# Side-chain requirements of a minibinder against the MPN domain of PFLU_5982

The starting design is a 68-residue minibinder that lays two helices against a largely helical surface on the MPN domain of the UPF0758 protein PFLU_5982 from Pseudomonas fluorescens.

Target sequence: VLESPKAVRDYLKAMLRHEPHEIFGCLFLDSRHRVLGFEALSQGTIDAAMVYPRQVVKRALAYNAAALILCHNHPSGSLEPSAADRKLTKLLQKALEVVDVRVLDHIIVGDGDPLSMAEYGWL

Starting binder sequence: SKEEKLIEEFALYFDGADVVKEVYNEKSKEFKEQGSDSEEDREELRNLARKFVRRMARLIELLKELNQ

The predicted pose of the binder on its target:
């Protein structure tokens, strides 16, 4: 159902664009990159948000995920990843690698087409 | 230092193994509470057990390197 990068971005935009708060979420995928589930894991600004790598790892294991796509929205409409966004992405990659779960991308939802951090070399 | 990197990796795998164990326990409890005992449920638990054992094996390897 989510068979392309564009379909994933459109789905995440539909889920997050109009949320009034910054929400951090994960799209959990199997080894064939089919969607196992979506979860919003925190509310609040990413700088102040409490996103714990242990929680993300725990949910990935519960889904028996092989991969995941990280996402969050900027209610302001900005698509630019912050330093905190980049730092969190790397931290999560390290924690998930330990349990053999690959982070494929981190998608930022704002005004216009969602931004892929992977396409810009942040991953 | 090389020793500092090994200690850091040990801590990461230790935490990873602990999370696998936690998920195993939660799934086991959930299946018992639901009265579920399907082959799918048993295979899910076996898969988690395999993941746990693999992390334990890595921890043993790291400990051997630290003792050199």

The binder's first helix covers target V57, L61 and V98 and pairs acidic side chains with target R54, K58 and K94. Its second helix reaches target V99 and the loop residues N64 and D100.

All structures here are models, and all binding effects are computed from them rather than measured. Each mutant is compared with the parent, the best design so far, and only an improvement is carried forward.

## The first helix and its basic and nonpolar partners

V23H replaces a binder valine that rests against target K58 and L61. If this substitution were made, binding would probably be severely compromised. The mutant cannot be placed reliably on the target, so no contacts explain the result, though a larger ring may fit this site poorly.

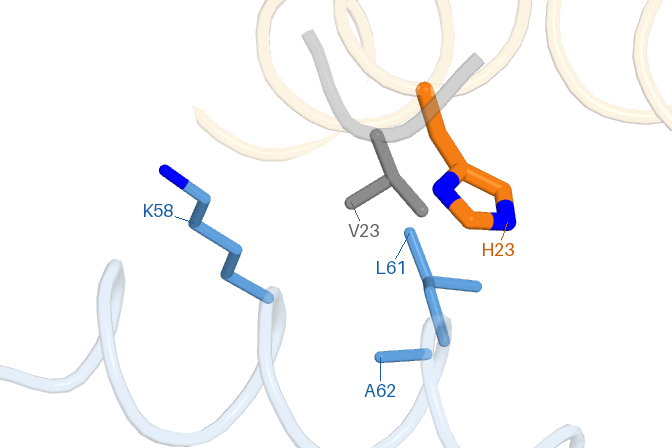
V23H beside target K58, L61 and A62, with the old side chain in gray, the new one in orange and target residues in blue. These views use one predicted model apiece and draw its polar contacts as dashes; the text counts only contacts that most of the models share.

D18E lengthens an aspartate that forms a salt bridge with target R54. Carrying it, the binder is predicted to bind less well than the parent. The glutamate only grazes R54. Because the charge is unchanged, the pairing probably depends on where the shorter side chain holds its carboxylate.

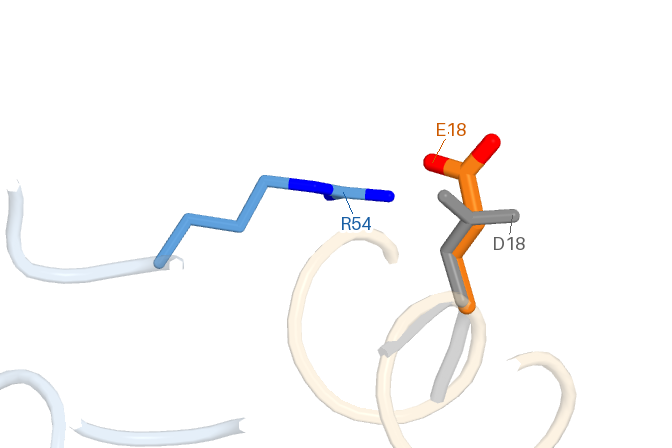
D18E beside target R54.

V20H alters another valine lying against target L61. Incorporating it is expected to reduce affinity. The histidine still meets L61 and also reaches target V99, but binder N47 loses its hydrogen bond to target N64. A polar ring is plausibly a poor partner for these aliphatic side chains, even when it touches them.

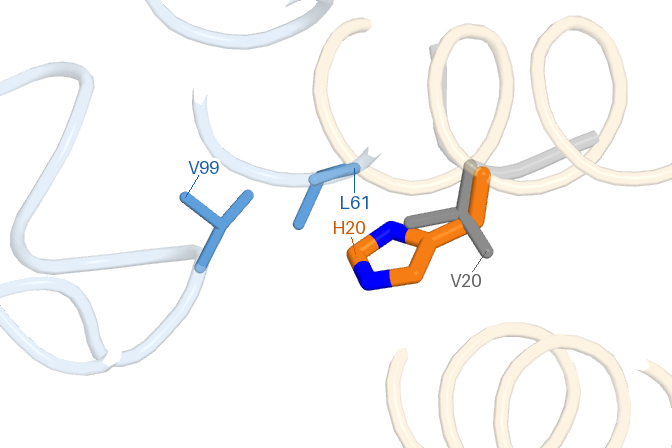
V20H with target L61 and V99.

Y13F removes the hydroxyl from a tyrosine that leans on target V98. The mutant is predicted to preserve affinity, and the parent is retained. Phenylalanine keeps the V98 contact, suggesting that the hydroxyl contributes little. The bond from binder N47 to target N64 disappears here too, without evident cost.

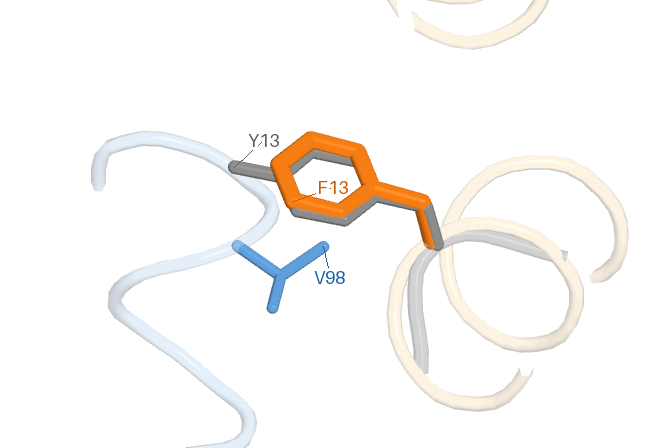
Y13F beside target V98.

Y13W enlarges the same ring next to target V98. The computed verdict is detrimental. Tryptophan stays on V98, joined by binder L12, while binder E8 loses its salt bridge to target K94. The bulky indole may shift this end of the helix unfavorably.

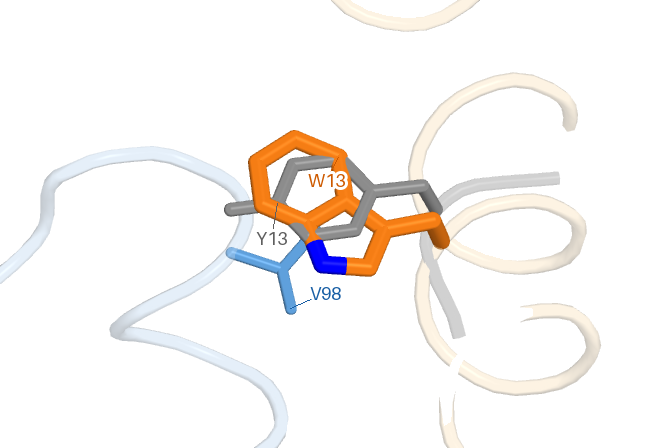
Y13W beside target V98.

E26R reverses the charge of a glutamate paired with target K58. Were this change made, binding would probably be greatly weakened. The arginine lies near target K58 and R59, so repulsion likely replaces attraction. The second helix gains polar contacts with target V99 and D100, but links to target K94 and N64 are lost.

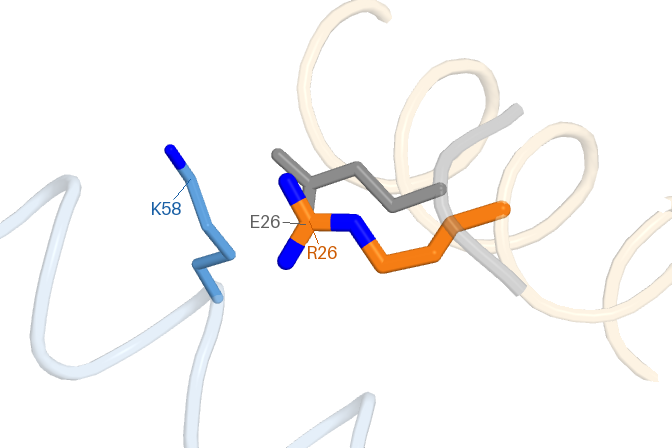
E26R with target K58.

G16M adds a side chain where glycine only brushes target V98 and V99. With it, the binder shows better predicted binding than the parent, and G16M is carried forward. Methionine settles against target V57, A95 and V98, probably filling a nonpolar space that glycine left empty; it also favors a helix more than glycine does. Binder L12 gains contact with target A95 and V98, and the backbone of binder D15 hydrogen-bonds to target R54, although the polar links to target K94 and N64 lapse.

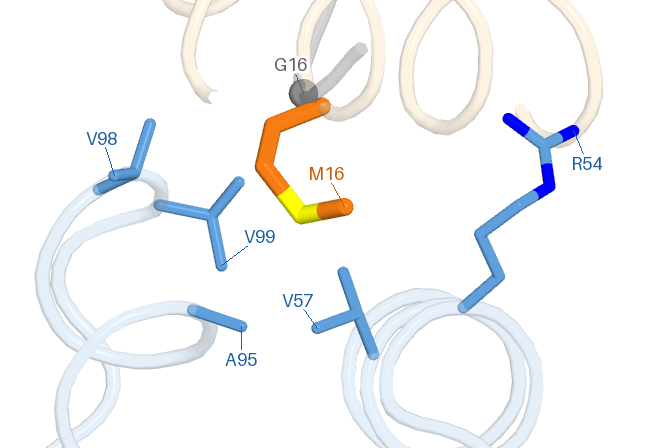
G16M among target R54, V57, A95, V98 and V99.

## Both helices around target L61 and V98

In the G16M parent, K51E reverses the charge of a second-helix lysine that lies against target L61. Incorporating it is predicted to reduce affinity sharply. The new carboxylate sits close to target D100, and the two acids presumably repel each other.

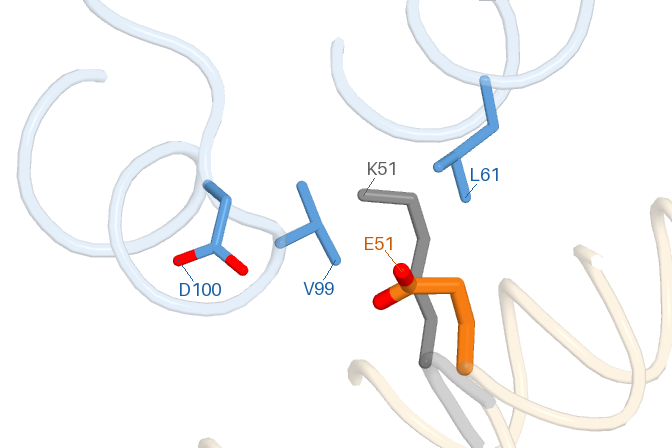
K51E with target L61, V99 and D100.

E44S shortens a glutamate that makes only glancing contact with target A62 and N64. The mutant is modelled as affinity-preserving and is not retained. Serine makes no lasting contact with the target, which suggests that the glutamate offers little to lose.

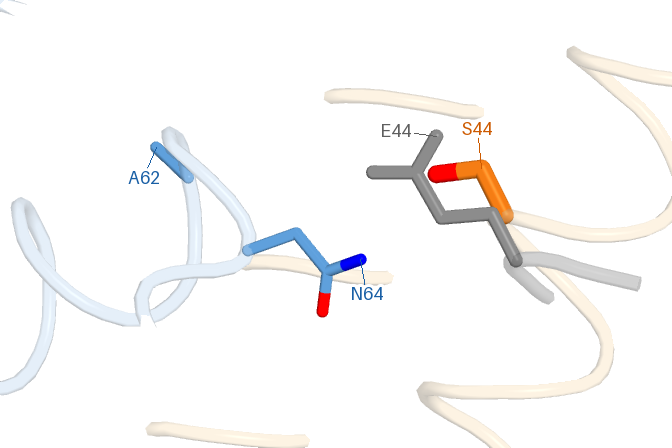
E44S near target A62 and N64.

V23Y puts an aromatic ring in place of the valine that touches target K58 and L61. The prediction finds it detrimental. Tyrosine contacts target L61 and A62 but leaves K58, and binder K27 loses both its packing and its hydrogen bond at A62. Taken with V23H, this suggests a site better suited to a compact aliphatic group than to a ring.

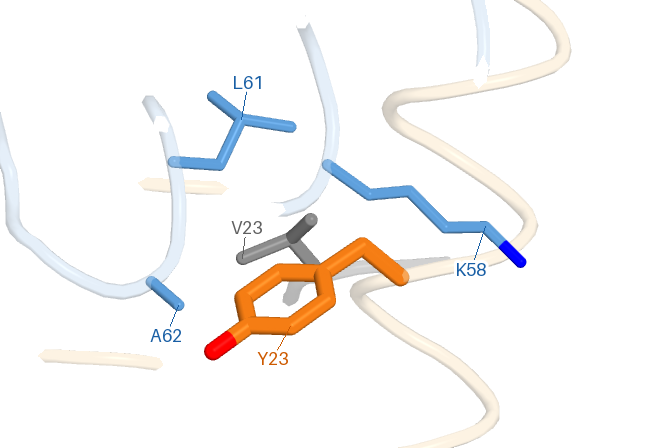
V23Y with target K58, L61 and A62.

K51Q exchanges the lysine on target L61 for a neutral amide. If it were introduced, binding would probably suffer. Glutamine scarcely reaches target L61 or V99, and binder R55 comes away from V99. Lysine seems to supply both reach and a useful charge near target D100, which would explain why neutralizing it costs less than reversing it.

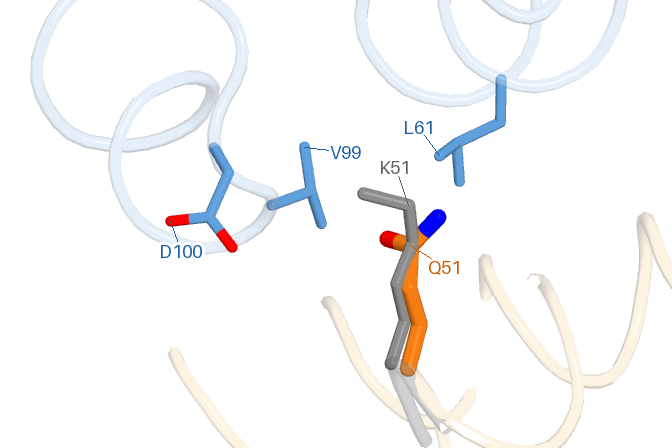
K51Q with target L61, V99 and D100.

Y13R replaces the tyrosine on target V98 with a flexible, charged residue. Carrying it, the binder is essentially unchanged in predicted binding, so the parent stands. Arginine maintains the V98 contact, although binder K51 slips off target L61. Aromaticity appears unnecessary here, and the tryptophan result may reflect the breadth of its rigid ring.

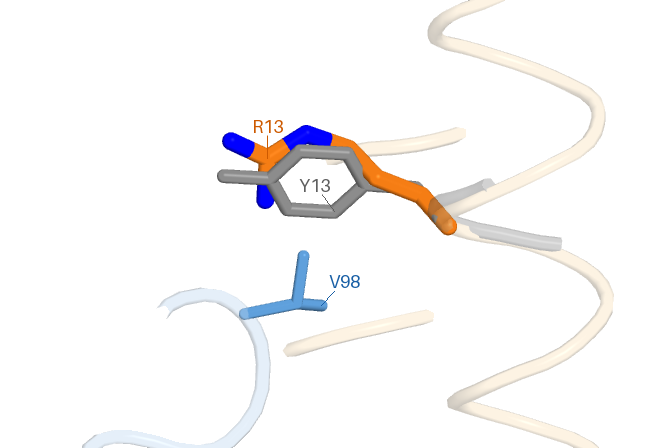
Y13R beside target V98.

V19I adds one carbon to a valine nestled among target R54, V57 and K58. Incorporating it is expected to lower affinity. Isoleucine keeps those partners and binder M16 gains target V99, but binder D15 loses its packing and backbone hydrogen bond with target R54, and binder L12 leaves target A95. The extra bulk may nudge the helix out of its seat.

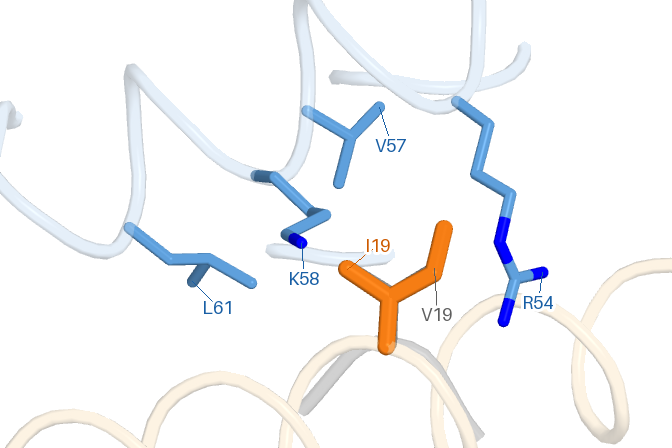
V19I among target R54, V57, K58 and L61.

## The edge at target N64, the binder's tail and the central contact

E44H places a histidine where glutamate merely skims target A62 and N64. The mutant is predicted to enhance affinity, and G16M+E44H becomes the parent. Histidine lies against both residues and hydrogen-bonds to the backbone of target L61. Binder V23, N47 and L48 gain contacts with target A62, N64 and L61, respectively, while binder L12, D15 and K27 give up some of theirs. The ring probably secures an edge that neither glutamate nor serine engages.

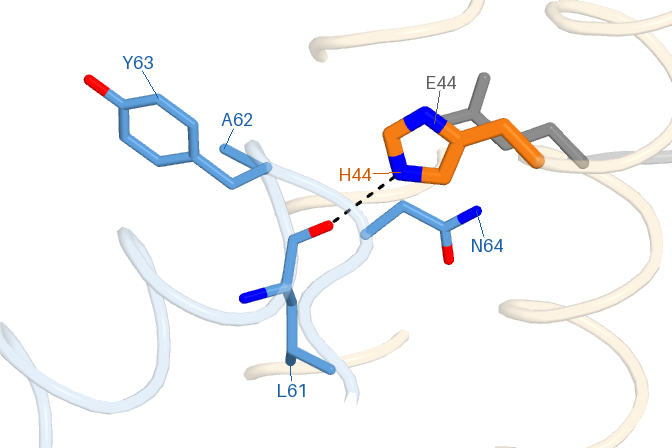
E44H with target L61, A62, Y63 and N64.

L66I changes a leucine near the binder's C terminus that has no persistent contact with the target. The modelled verdict is unfavorable. Isoleucine also stays clear of the target, yet the interface shifts. Contacts form with target A95, A62 and N64, while binder V20 leaves target L61, binder V23 leaves A62, and binder H44 loses its hydrogen bond. No direct contact explains this; the lower helix propensity of isoleucine is one possibility.

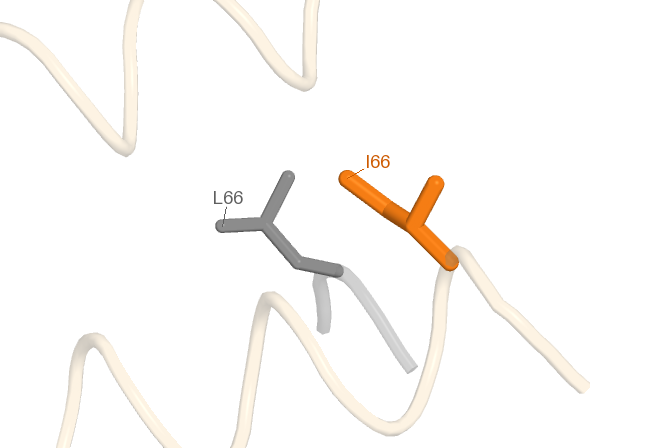
L66I, with the old binder laid onto the new pose and no target residue close enough to be drawn.

V20D introduces an acid in place of the valine on target L61. If this substitution were made, binding would probably be badly impaired. Aspartate hardly touches target L61 or V99. As with V20H, polarity seems ill suited to this nonpolar patch, and stripping water from a full charge is especially costly.

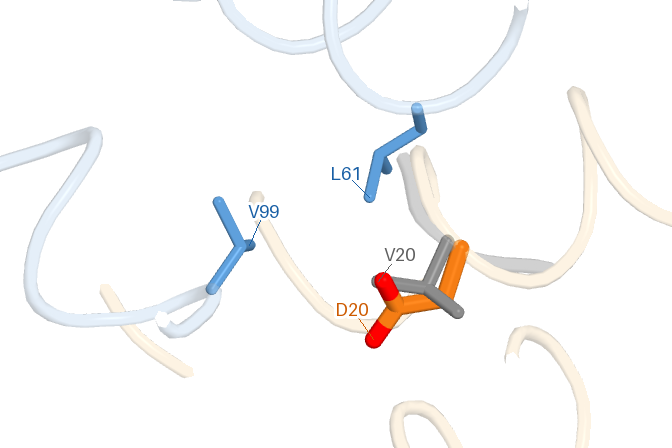
V20D with target L61 and V99.

H44Y replaces the histidine that rests on target A62 and N64 and bonds to the backbone of target L61. Carrying it, the binder roughly matches the parent in predicted binding, and histidine is kept. Tyrosine preserves the backbone bond and the N64 contact. Binder V23 loses A62 and binder N47 loses its bond to N64, while binder L12 regains target A95. Either ring apparently serves, perhaps because both can pack and donate a hydrogen bond.

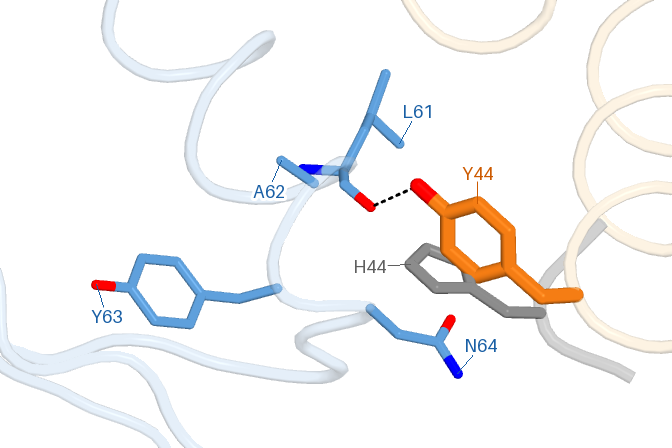
H44Y with target L61, A62, Y63 and N64.

## The interface as a whole

The best design is G16M+E44H. Its predicted binding is far better than that of the starting design, and its interface is modelled with confidence.

Final binder sequence: SKEEKLIEEFALYFDMADVVKEVYNEKSKEFKEQGSDSEEDREHLRNLARKFVRRMARLIELLKELNQ

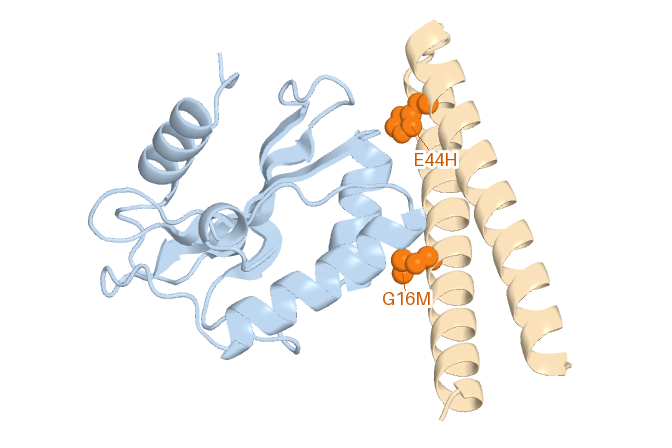
The whole final complex, with the target in pale blue, the binder in pale orange and the side chains changed by G16M+E44H as orange spheres.

The predictions favor a closely fitted nonpolar center. Methionine at binder position 16 covers target V57, A95, V98 and V99, and compact valines at binder positions 19, 20 and 23 follow the target helix from R54 to A62. At the edge, binder position 44 benefits from a ring that can hydrogen-bond to the backbone of target L61.

Around this center they favor complementary charges. Binder D18, E22 and E26 face target R54 and K58, while the binder's own K51, R54 and R55 lie near target D100. Binder position 13 is more permissive, accepting tyrosine, phenylalanine or arginine.

They argue against tryptophan at binder position 13, a longer acid at 18, extra bulk at 19, polar groups at 20, rings at 23, and removing the positive charge at 51. Charge reversals at 26 and 51 are among the most damaging changes, and even a conservative substitution away from the interface, such as L66I, can weaken predicted binding.